# Fitting a minibinder to a sigma factor

The starting design is a 70-residue minibinder that meets its target with two helices and the loops flanking them. That target is an ECF-subfamily sigma-24 subunit of RNA polymerase from Actinomycetes, possibly just one domain of it. Every structure and binding effect described here is a computational prediction, not a measurement.

Target sequence: MTSEVSQSFDQVVGSSERRLLRVALMLSGSAHTAEDLVQSVFARAHRRWSRIGALEHPEAYLRTMVVNEFLSWRRRLKNRELPTAELTETPTTEDIGARQAQRDAAWRLLATLPRRQRAVLVLRYYEDLPDDEIAAVLNCTASTVRSNAARGLASLRAELPADEEC

Starting design: MSEKEDFNLKSFAKSAVKDAKKDPSPEFAKLMVKLPYAFLVLSGDGMTEEGKKELEKVKKELEEIVKKAQ

The two are predicted to dock like this:
């Protein structure tokens, strides 16, 4: 039996926050920025919770809000991305530094993408959404989703070196 | 293997194979091996032994798709 009662804000936040933070992290490359994105979305969702909590999938609605908040932050993220030093200002040991360098290398793969193309690939391959759902998230057509995905994949192919990974 | 809302490598593999059949290129296949590493590193989950085996299966399947398209 599917529930038709409104889910509480605290319950949905508790069950979705970690996944939303990970999506925001894949999009922005910064834990600080990801936290800001998700907290902004939660504040706005809280004010509208009587409506959002009644949806069949409120967590999917929150994900849509996170993606669109990220895309609207494009100019602000550029200004706040000035210092990658924010990620490196708290190195404590060589192990922590090695993990940070590994995260920086992984981010460089995604960072080559324009933000809309990055959102498409994260939603398609990390969140495993069909293109029609991605189109609904991004308020575009499935054809536009496929075009952005194709361009994004082409850009990532250009970043592939010769076989040198383990 | 059950993931706690984390990245699901088996689900990724199904999507990657499906897309490779539509456009079988060696470059796409290489990317579909590298992309899950980036996701796991960024999420902090890391790569388990079971994940390594699953990714190796995906790599072999993608290589076969590319070979058949030649």
């Amino acid at each position: 039996m599917t529930s038709e009662v409104s889910q509480s804000f605290d319950q949905v936040v508790g069950s979705s926050e970690r996944r939303l933070l990970r999506v925001a992290l894949m999009l922005s490359g910064s834990a600080h920025t990801a936290e800001d994105l998700v907290q902004s979305v939660f504040a706005r969702a809280h004010r509208r919770w009587s409506r959002i909590g009644a949806l069949e999938h409120p967590e999917a609605y929150l994900r849509t809000m996170v993606v669109n908040e990220f895309l609207s932050w494009r100019r602000r993220l550029k200004n706040r991305e000035l210092p990658t030093a924010e990620l490196t200002e708290t190195p404590t040991t060589e192990d922590i530094g090695a993990r940070q360098a590994q995260r920086d290398a992984a981010w460089r793969l995604l960072a080559t993408l324009p933000r809309r193309q990055r959102a498409v690939l994260v939603l398609r391959y990390y969140e495993d959404l069909p293109d029609d759902e991605i189109a609904a998230v991004l308020n575009c057509t499935a054809s536009t989703v496929r075009s952005n995905a194709a361009r994004g994949l082409a850009s990532l192919r250009a970043e592939l070196p010769a076989d040198e990974e383990c | 293997m059950s993931e706690k809302e984390d990245f699901n490598l088996k689900s990724f593999a199904k999507s990657a194979v499906k897309d490779a059949k539509k456009d079988p290129s060696p470059e796409f296949a290489k990317l579909m091996v590298k992309l899950p590493y980036a996701f796991l590193v960024l999420s902090g989950d890391g790569m388990t032994e079971e994940g390594k085996k699953e990714l190796e299966k995906v790599k072999k399947e993608l290589e076969e798709i590319v070979k058949k398209a030649q």

The binder's second helix lays Phe28, Leu31, Leu35, Phe39 and Leu42 along a largely hydrophobic surface. Its first helix sits by the target's Arg124, Tyr125 and Asp128, while loop aspartates pair with the target's Arg18 and Arg22.

Each step applies several swaps together to the template, meaning the best design so far. Swapped residues always belong to the binder, and the partners they touch belong to the target.

## Around the target's tyrosine pair

Step 1 changes phenylalanine 7 to leucine, phenylalanine 28 to isoleucine and serine 43 to glutamate. The originals touch Tyr126, Leu153 and Arg22, respectively. This variant is predicted to be a far weaker binder than the template. No reliable pose emerges, though losing two aromatic rings is a plausible cost.

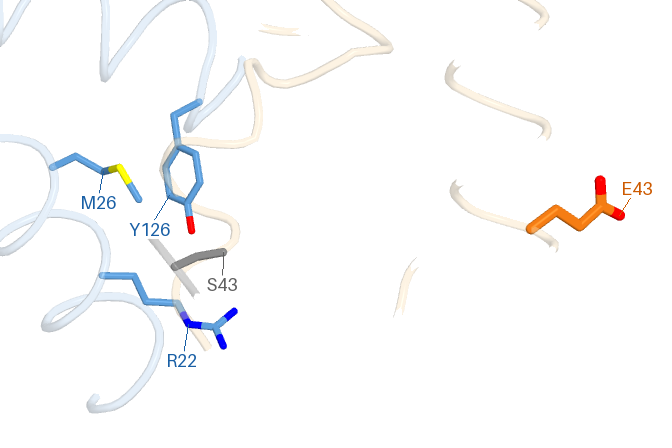
Serine 43 to glutamate, overlaid on the template's pose near Arg22, Met26 and Tyr126, with the old side chain gray, the new one orange and target residues blue. Each close-up shows one of several predicted models, with close polar atoms joined by dashes; the description keeps to bonds found in a majority of the models.

Step 2 takes glutamate 5 to arginine, aspartate 6 to tyrosine, lysine 30 to tyrosine and phenylalanine 39 to serine. Glu5 has no steady partner, Asp6 pairs with Arg18 and Arg22, Lys30 touches Leu160, and Phe39 nestles among Met26, Leu110, Tyr125 and Tyr126. Should these swaps be adopted, the predicted hold will be far weaker. The binder's placement is uncertain, but serine probably leaves Phe39's pocket mostly empty.

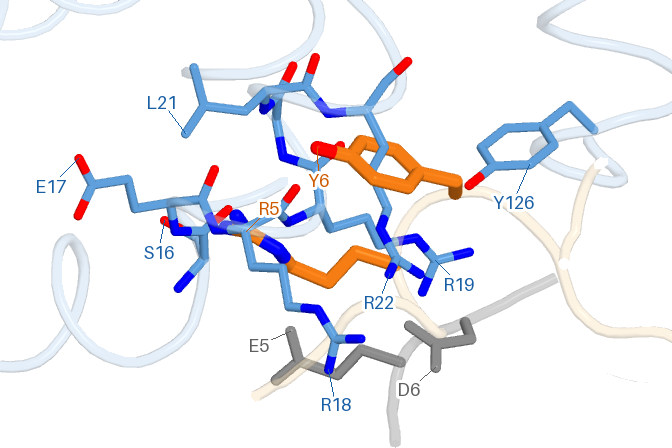
Aspartate 6 to tyrosine and glutamate 5 to arginine, overlaid near target Arg18, Arg19 and Arg22.

Step 3 changes the free glutamate 5 to proline, leucine 35 to glutamine and phenylalanine 39 to tryptophan. Leu35, like Phe39, rests on Tyr125. With these swaps, the binder is expected to bind much less tightly. There is no trustworthy pose; tryptophan may be too bulky here, or glutamine too polar.

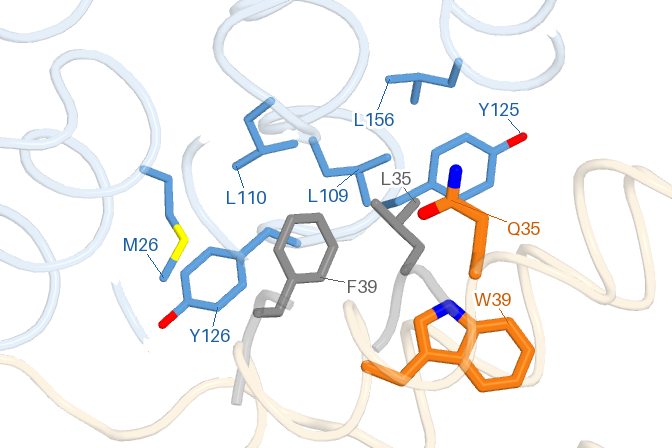
Phenylalanine 39 to tryptophan and leucine 35 to glutamine, overlaid near target Met26, Leu110 and Tyr125.

Step 4 takes lysine 4 to arginine, phenylalanine 7 to histidine and leucine 35 to valine. Lys4 lacks a steady partner, while the other two lie on Tyr126 and Tyr125. The result is a far weaker predicted binder than the template. Arg4 only grazes Arg18, His7 loses hold of Tyr126, and Val35 scarcely reaches Tyr125 and Leu156. The binder's Asp6 also loses Arg18. New contacts elsewhere apparently cannot make up for the thinner packing at these positions.

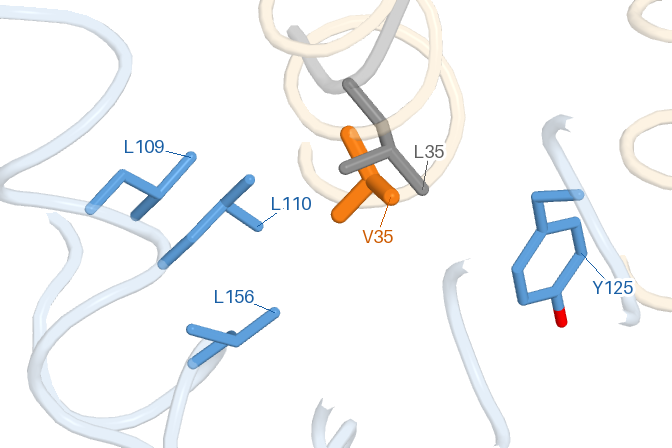
Leucine 35 to valine, beside target Leu109, Leu110, Tyr125 and Leu156.

Step 5 changes glutamate 27 to arginine, phenylalanine 39 to leucine and aspartate 45 to asparagine. Glu27 leans on Arg157, Phe39 fills its pocket, and Asp45 pairs with Arg18 and Arg22. If these swaps are adopted, the target is predicted to be held more weakly. Arg27 adds contact with Ala162 and a hydrogen bond to Leu160's backbone, but Leu39 misses Leu110, and Asn45 has only a hydrogen bond to Arg22. Lost salt bridges and a looser pocket probably outweigh the gains.

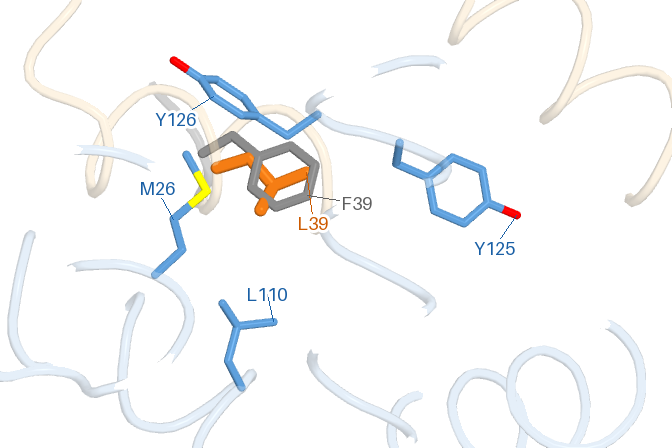
Phenylalanine 39 to leucine, among target Met26, Leu110, Tyr125 and Tyr126.

## The hydrophobic patch at the target's Met26

Step 6 takes serine 11 to asparagine, aspartate 19 to glutamate, alanine 20 to phenylalanine and leucine 42 to phenylalanine. Ser11 hydrogen-bonds to Asp128, Asp19 engages Arg124 and Tyr125, Ala20 has no regular contact, and Leu42 sits against Met26, Ala106 and Trp107. With this set, binding is expected to be much looser. No dependable pose results. Every swap adds bulk, so crowding is one possible cause.

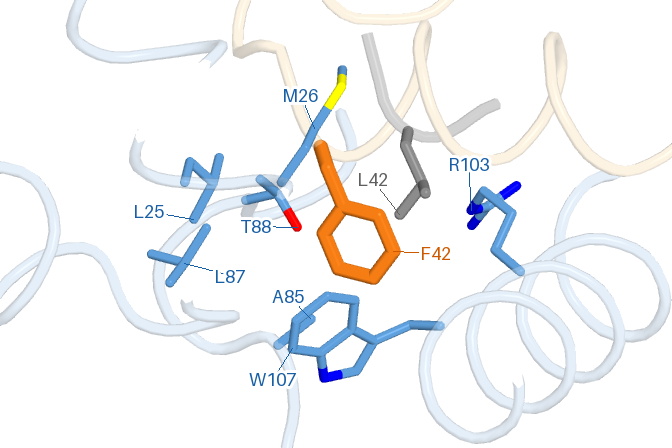
Leucine 42 to phenylalanine, near target Leu25, Met26, Arg103 and Trp107.

Step 7 changes lysine 4 to arginine away from any steady contact, lysine 34 to arginine at Leu160, and phenylalanine 39 to histidine in the pocket. This variant is computed to be a far weaker binder than the template. It cannot be placed with confidence. Both arginines preserve charge, which makes the smaller, more polar histidine the likeliest suspect.

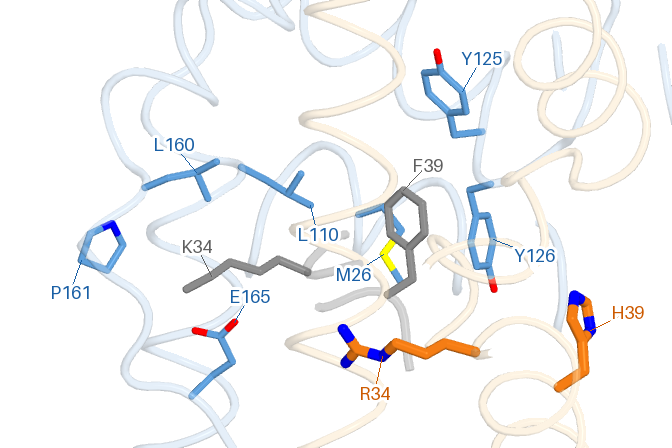
Phenylalanine 39 to histidine and lysine 34 to arginine, overlaid near target Met26, Tyr125 and Leu160.

Step 8 takes aspartate 6 to proline, phenylalanine 12 to glutamate, phenylalanine 28 to leucine and leucine 42 to alanine. Their partners include Arg22, Tyr125, Leu153 and Trp107, in that order. Should these go in, the modelled grip will be much weaker. The pose is unresolved, perhaps because salt bridges and hydrophobic surface are stripped away together.

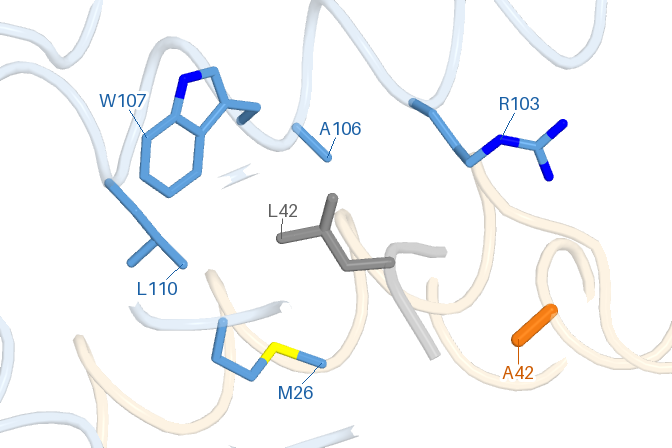
Leucine 42 to alanine, overlaid near target Met26, Ala106 and Trp107.

Step 9 changes the unengaged lysine 4 to glutamate, phenylalanine 7 to tryptophan, serine 11 to leucine and phenylalanine 39 to aspartate. Both phenylalanines touch Tyr126, and Ser11 bonds to Asp128. With these swaps, the binder is expected to bind far less tightly. No convincing complex appears; burying aspartate's charge in a greasy pocket would likely be expensive.

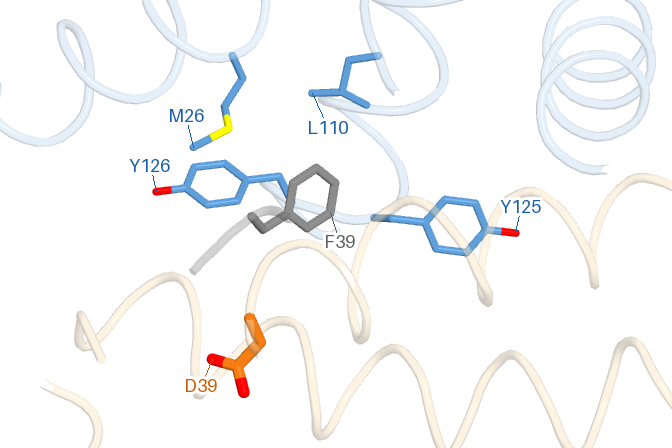
Phenylalanine 39 to aspartate, overlaid among target Met26, Leu110, Tyr125 and Tyr126.

Step 10 takes aspartate 6 to methionine, aspartate 19 to phenylalanine, phenylalanine 39 to arginine and serine 43 to glutamate. Asp6 and Ser43 meet Arg22, Asp19 pairs with Arg124, and Phe39 occupies the pocket. The variant is a much weaker predicted binder than the template. Its position is uncertain, plausibly because it removes salt bridges while putting a charge among hydrophobic residues.

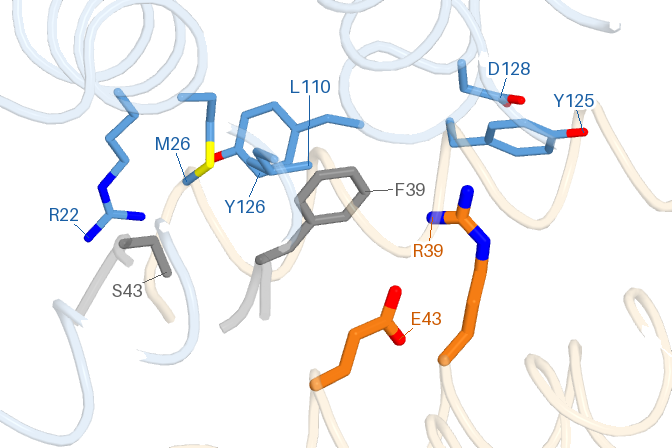
Phenylalanine 39 to arginine and serine 43 to glutamate, overlaid near target Arg22, Met26 and Tyr126.

Step 11 changes phenylalanine 28 to methionine, lysine 34 to arginine, leucine 35 to alanine and leucine 42 to glutamine. These touch Leu153, Leu160, Tyr125 and the Met26 patch, respectively. Adopting them is predicted to loosen the hold greatly. The binder finds no clear seat, and a less hydrophobic second helix may be why.

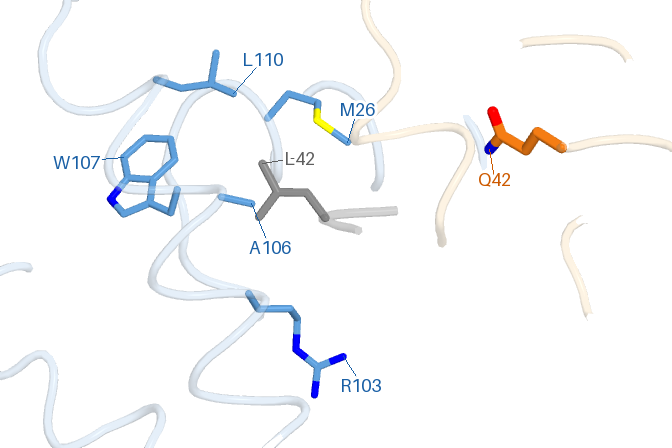
Leucine 42 to glutamine, overlaid near target Met26, Ala106 and Trp107.

Step 12 takes phenylalanine 12 to histidine at Tyr125, glutamate 27 to serine at Arg157, and leucine 42 to phenylalanine at the Met26 patch. With these, the binder is expected to bind much less tightly. His12 only brushes Tyr125, Ser27 hydrogen-bonds to Arg157, and Phe42 additionally reaches Leu25 and Leu110. The binder's Lys30 gains a salt bridge to Glu164. These mostly richer contacts explain the result poorly, although weaker packing on Tyr125 may matter.

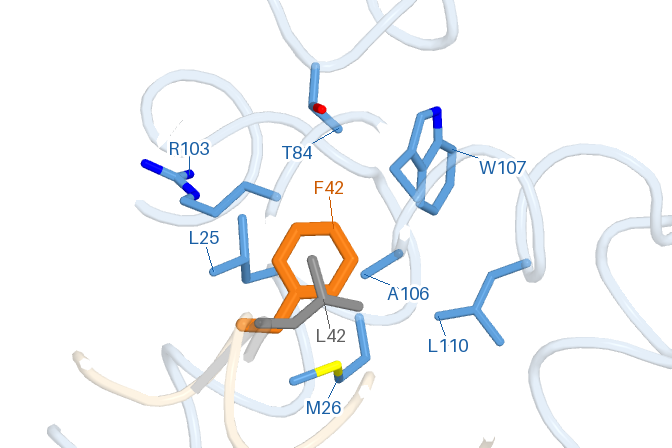
Leucine 42 to phenylalanine, among target Leu25, Met26, Ala106, Trp107 and Leu110.

## The polar rim and its hydrophobic neighbors

Step 13 changes aspartate 6 to glutamine, phenylalanine 7 to valine, serine 25 to glutamine and glutamate 27 to aspartate. Asp6 pairs with Arg18 and Arg22, Phe7 covers Tyr126, and Ser25 skims Arg157, where Glu27 rests. This variant is predicted to be a far weaker binder than the template. Without a reliable pose, one guess is that the binder's opening loop loses its anchors.

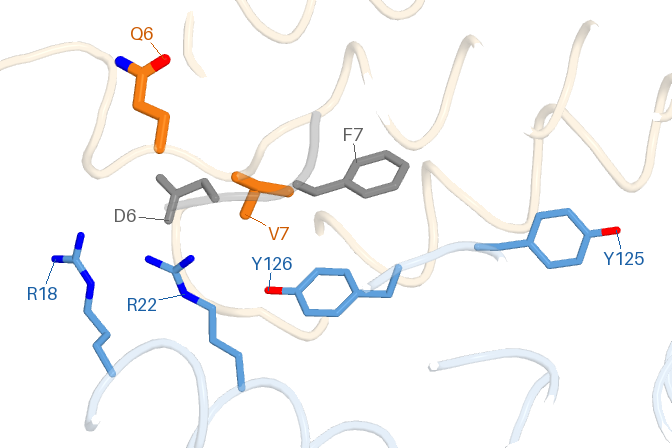
Aspartate 6 to glutamine and phenylalanine 7 to valine, near target Arg18, Arg22 and Tyr126.

Step 14 takes lysine 4 to asparagine, serine 11 to alanine, valine 41 to isoleucine and serine 43 to alanine. Lys4 is unengaged, Ser11 bonds to Asp128, Val41 touches Gln102, Arg103 and Ala106, and Ser43 has a backbone hydrogen bond with Arg22. Should these be adopted, the target is predicted to be held more tightly, and all four carry forward into the new template.

Asn4 stays free, the alanines touch Asp128 and Arg22 without the hydrogen bonds, and Ile41 keeps Gln102 and Ala106. The contacts do not explain the gain. Alanine favors helices more than serine does, which may help, but no swap is isolated.

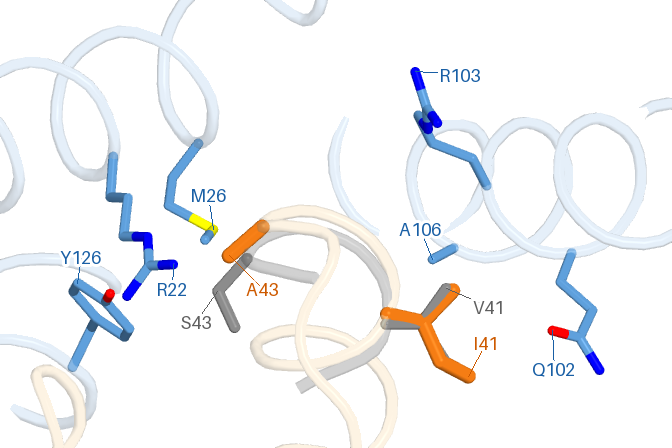
Valine 41 to isoleucine and serine 43 to alanine, near target Arg22, Gln102, Arg103 and Ala106.

Step 15 changes phenylalanine 7 to methionine at Tyr126, lysine 30 to glutamate at Leu160, and phenylalanine 39 to tyrosine in the pocket. With these swaps, the binder is expected to bind far less tightly than the new template. The pose is doubtful. The pocket may not accommodate even an added hydroxyl, though losing Phe7 could equally be responsible.

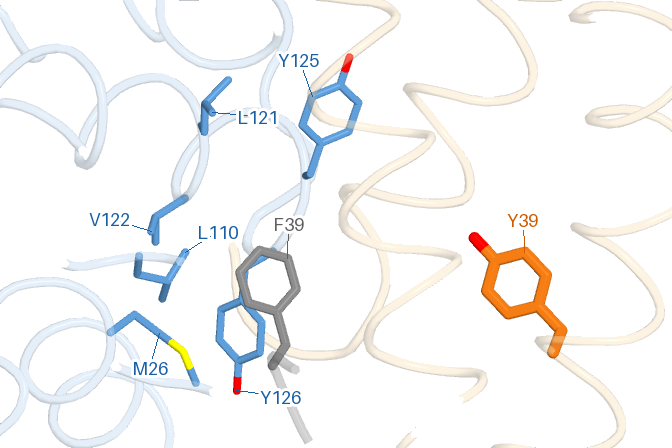
Phenylalanine 39 to tyrosine, overlaid near target Met26, Leu110, Val122 and Tyr125.

## Along the target's Leu156 helix and Asp128 loop

Step 16 takes leucine 31 to tyrosine, lysine 34 to valine and aspartate 45 to glutamate. Leu31 lies among Leu153, Leu156 and Leu160, Lys34 touches Leu160, and Asp45 pairs with Arg18 and Arg22. The variant is computed to be a much weaker binder than the template. Val34 retains Leu160, but Tyr31 keeps only Leu156, Glu45 has no steady partner, and the binder's Asp6 loses Arg18. Side-chain shape seems to matter even when charge is preserved.

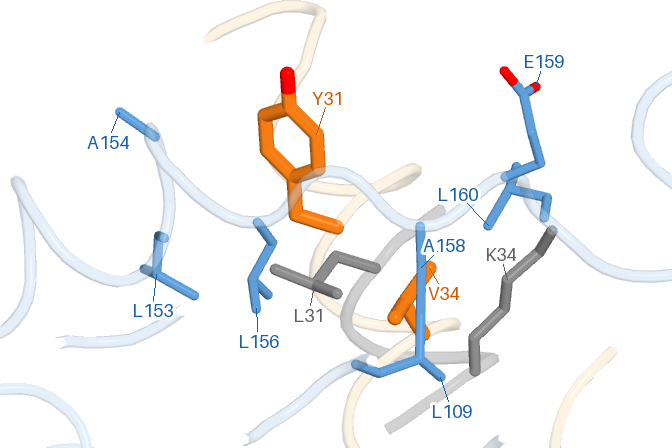
Leucine 31 to tyrosine and lysine 34 to valine, beside target Leu153, Leu156 and Leu160.

Step 17 changes phenylalanine 7 to methionine, serine 15 to tyrosine and methionine 32 to isoleucine. Phe7 rests on Tyr126, Ser15 hydrogen-bonds to Asp128, and Met32 touches Tyr125. If these go in, the predicted hold will be far weaker. No credible pose is found. Tyrosine may crowd the first helix's contact, and Phe7's ring is again missing.

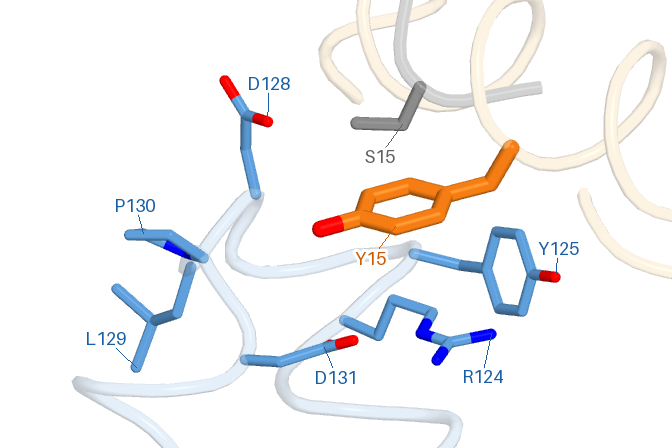
Serine 15 to tyrosine, near target Arg124, Tyr125 and Asp128.

Step 18 takes leucine 31 to valine in the target's leucine cluster, leucine 42 to tyrosine at the Met26 patch, and aspartate 45 to glutamine at Arg18 and Arg22. With these, the binder is expected to bind less tightly. Val31 trades Leu160 for Arg157, Tyr42 adds Leu25 and Leu110, and Gln45 makes no lasting contact. The missing salt bridges probably hurt, as may the binder's Lys30 now sitting near the like-charged Arg157.

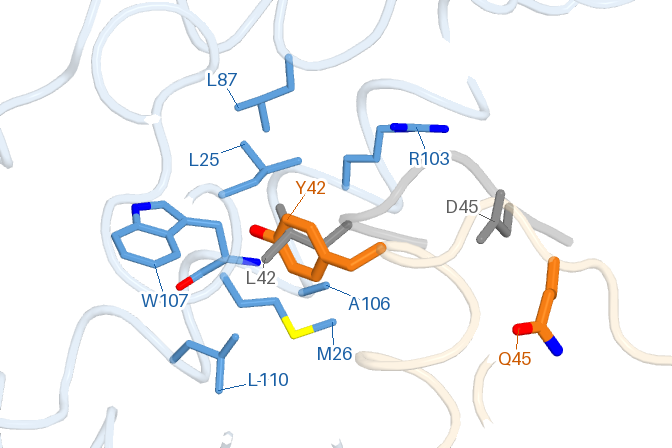
Leucine 42 to tyrosine and aspartate 45 to glutamine, with target Leu25, Met26, Trp107 and Leu110.

Step 19 changes glutamate 3 to lysine, serine 15 to threonine and glutamate 27 to lysine. Glu3 has no steady partner, Ser15 bonds to Asp128, and Glu27 leans on Arg157. This variant is predicted to be a stronger binder than the template, and it takes over that role. Lys3 stays free, Thr15 gives up the hydrogen bond to nestle against Arg124 and Tyr125, and Lys27 spans Arg157 and Ala162. The binder's Leu31 gains Leu109 and loses Leu153. Extra packing at the rim is a plausible reason, though the swaps cannot be credited separately.

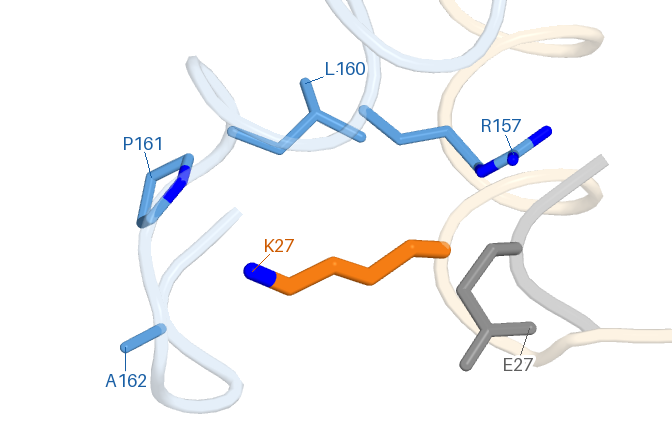
Glutamate 27 to lysine, beside target Arg157, Leu160, Pro161 and Ala162.

## The whole interface

The best design combines the swaps from steps 14 and 19: Lys3, Asn4, Ala11, Thr15, Lys27, Ile41 and Ala43. It is predicted to bind far more tightly than the starting design, with a confidently modelled interface.

Final design: MSKNEDFNLKAFAKTAVKDAKKDPSPKFAKLMVKLPYAFLILAGDGMTEEGKKELEKVKKELEEIVKKAQ

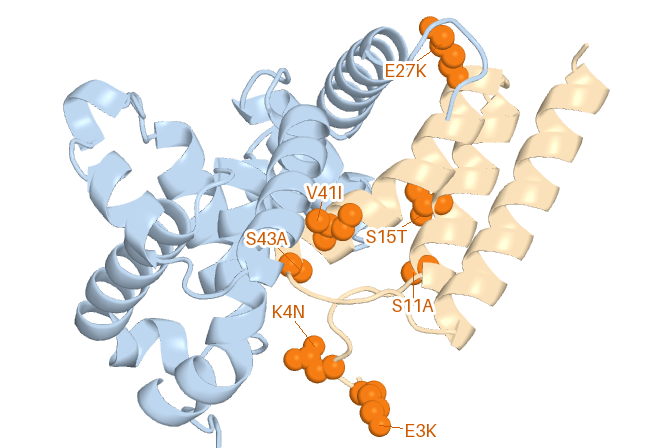
The final complex, with the target pale blue, the binder pale orange and side chains that differ from the start as orange spheres.

Because swaps always come in groups, lessons about single positions are inferences. The predictions favor a close-fitting hydrophobic face on the binder's second helix: Phe39 in the pocket by the target's Met26, Tyr125 and Tyr126, Leu42 beside it, Met32 and Leu35 on Tyr125, and Phe28 and Leu31 against the target's leucines. Every variant replacing Phe39 fares worse, with the leucine version suffering least. The binder's Phe7 and Phe12 complete the aromatic cover over the tyrosine pair.

Around that core, the predictions favor aspartates at binder positions 6, 19 and 45, facing the target's Arg18, Arg22 and Arg124. They also favor compact residues at 11, 15 and 43, even at the price of hydrogen bonds, and accommodate isoleucine at 41 and lysine at 27. What they disfavor is charge or polarity in the hydrophobic core, shrinking its side chains, replacing its leucines with aromatic rings, and giving up the aspartates' salt bridges.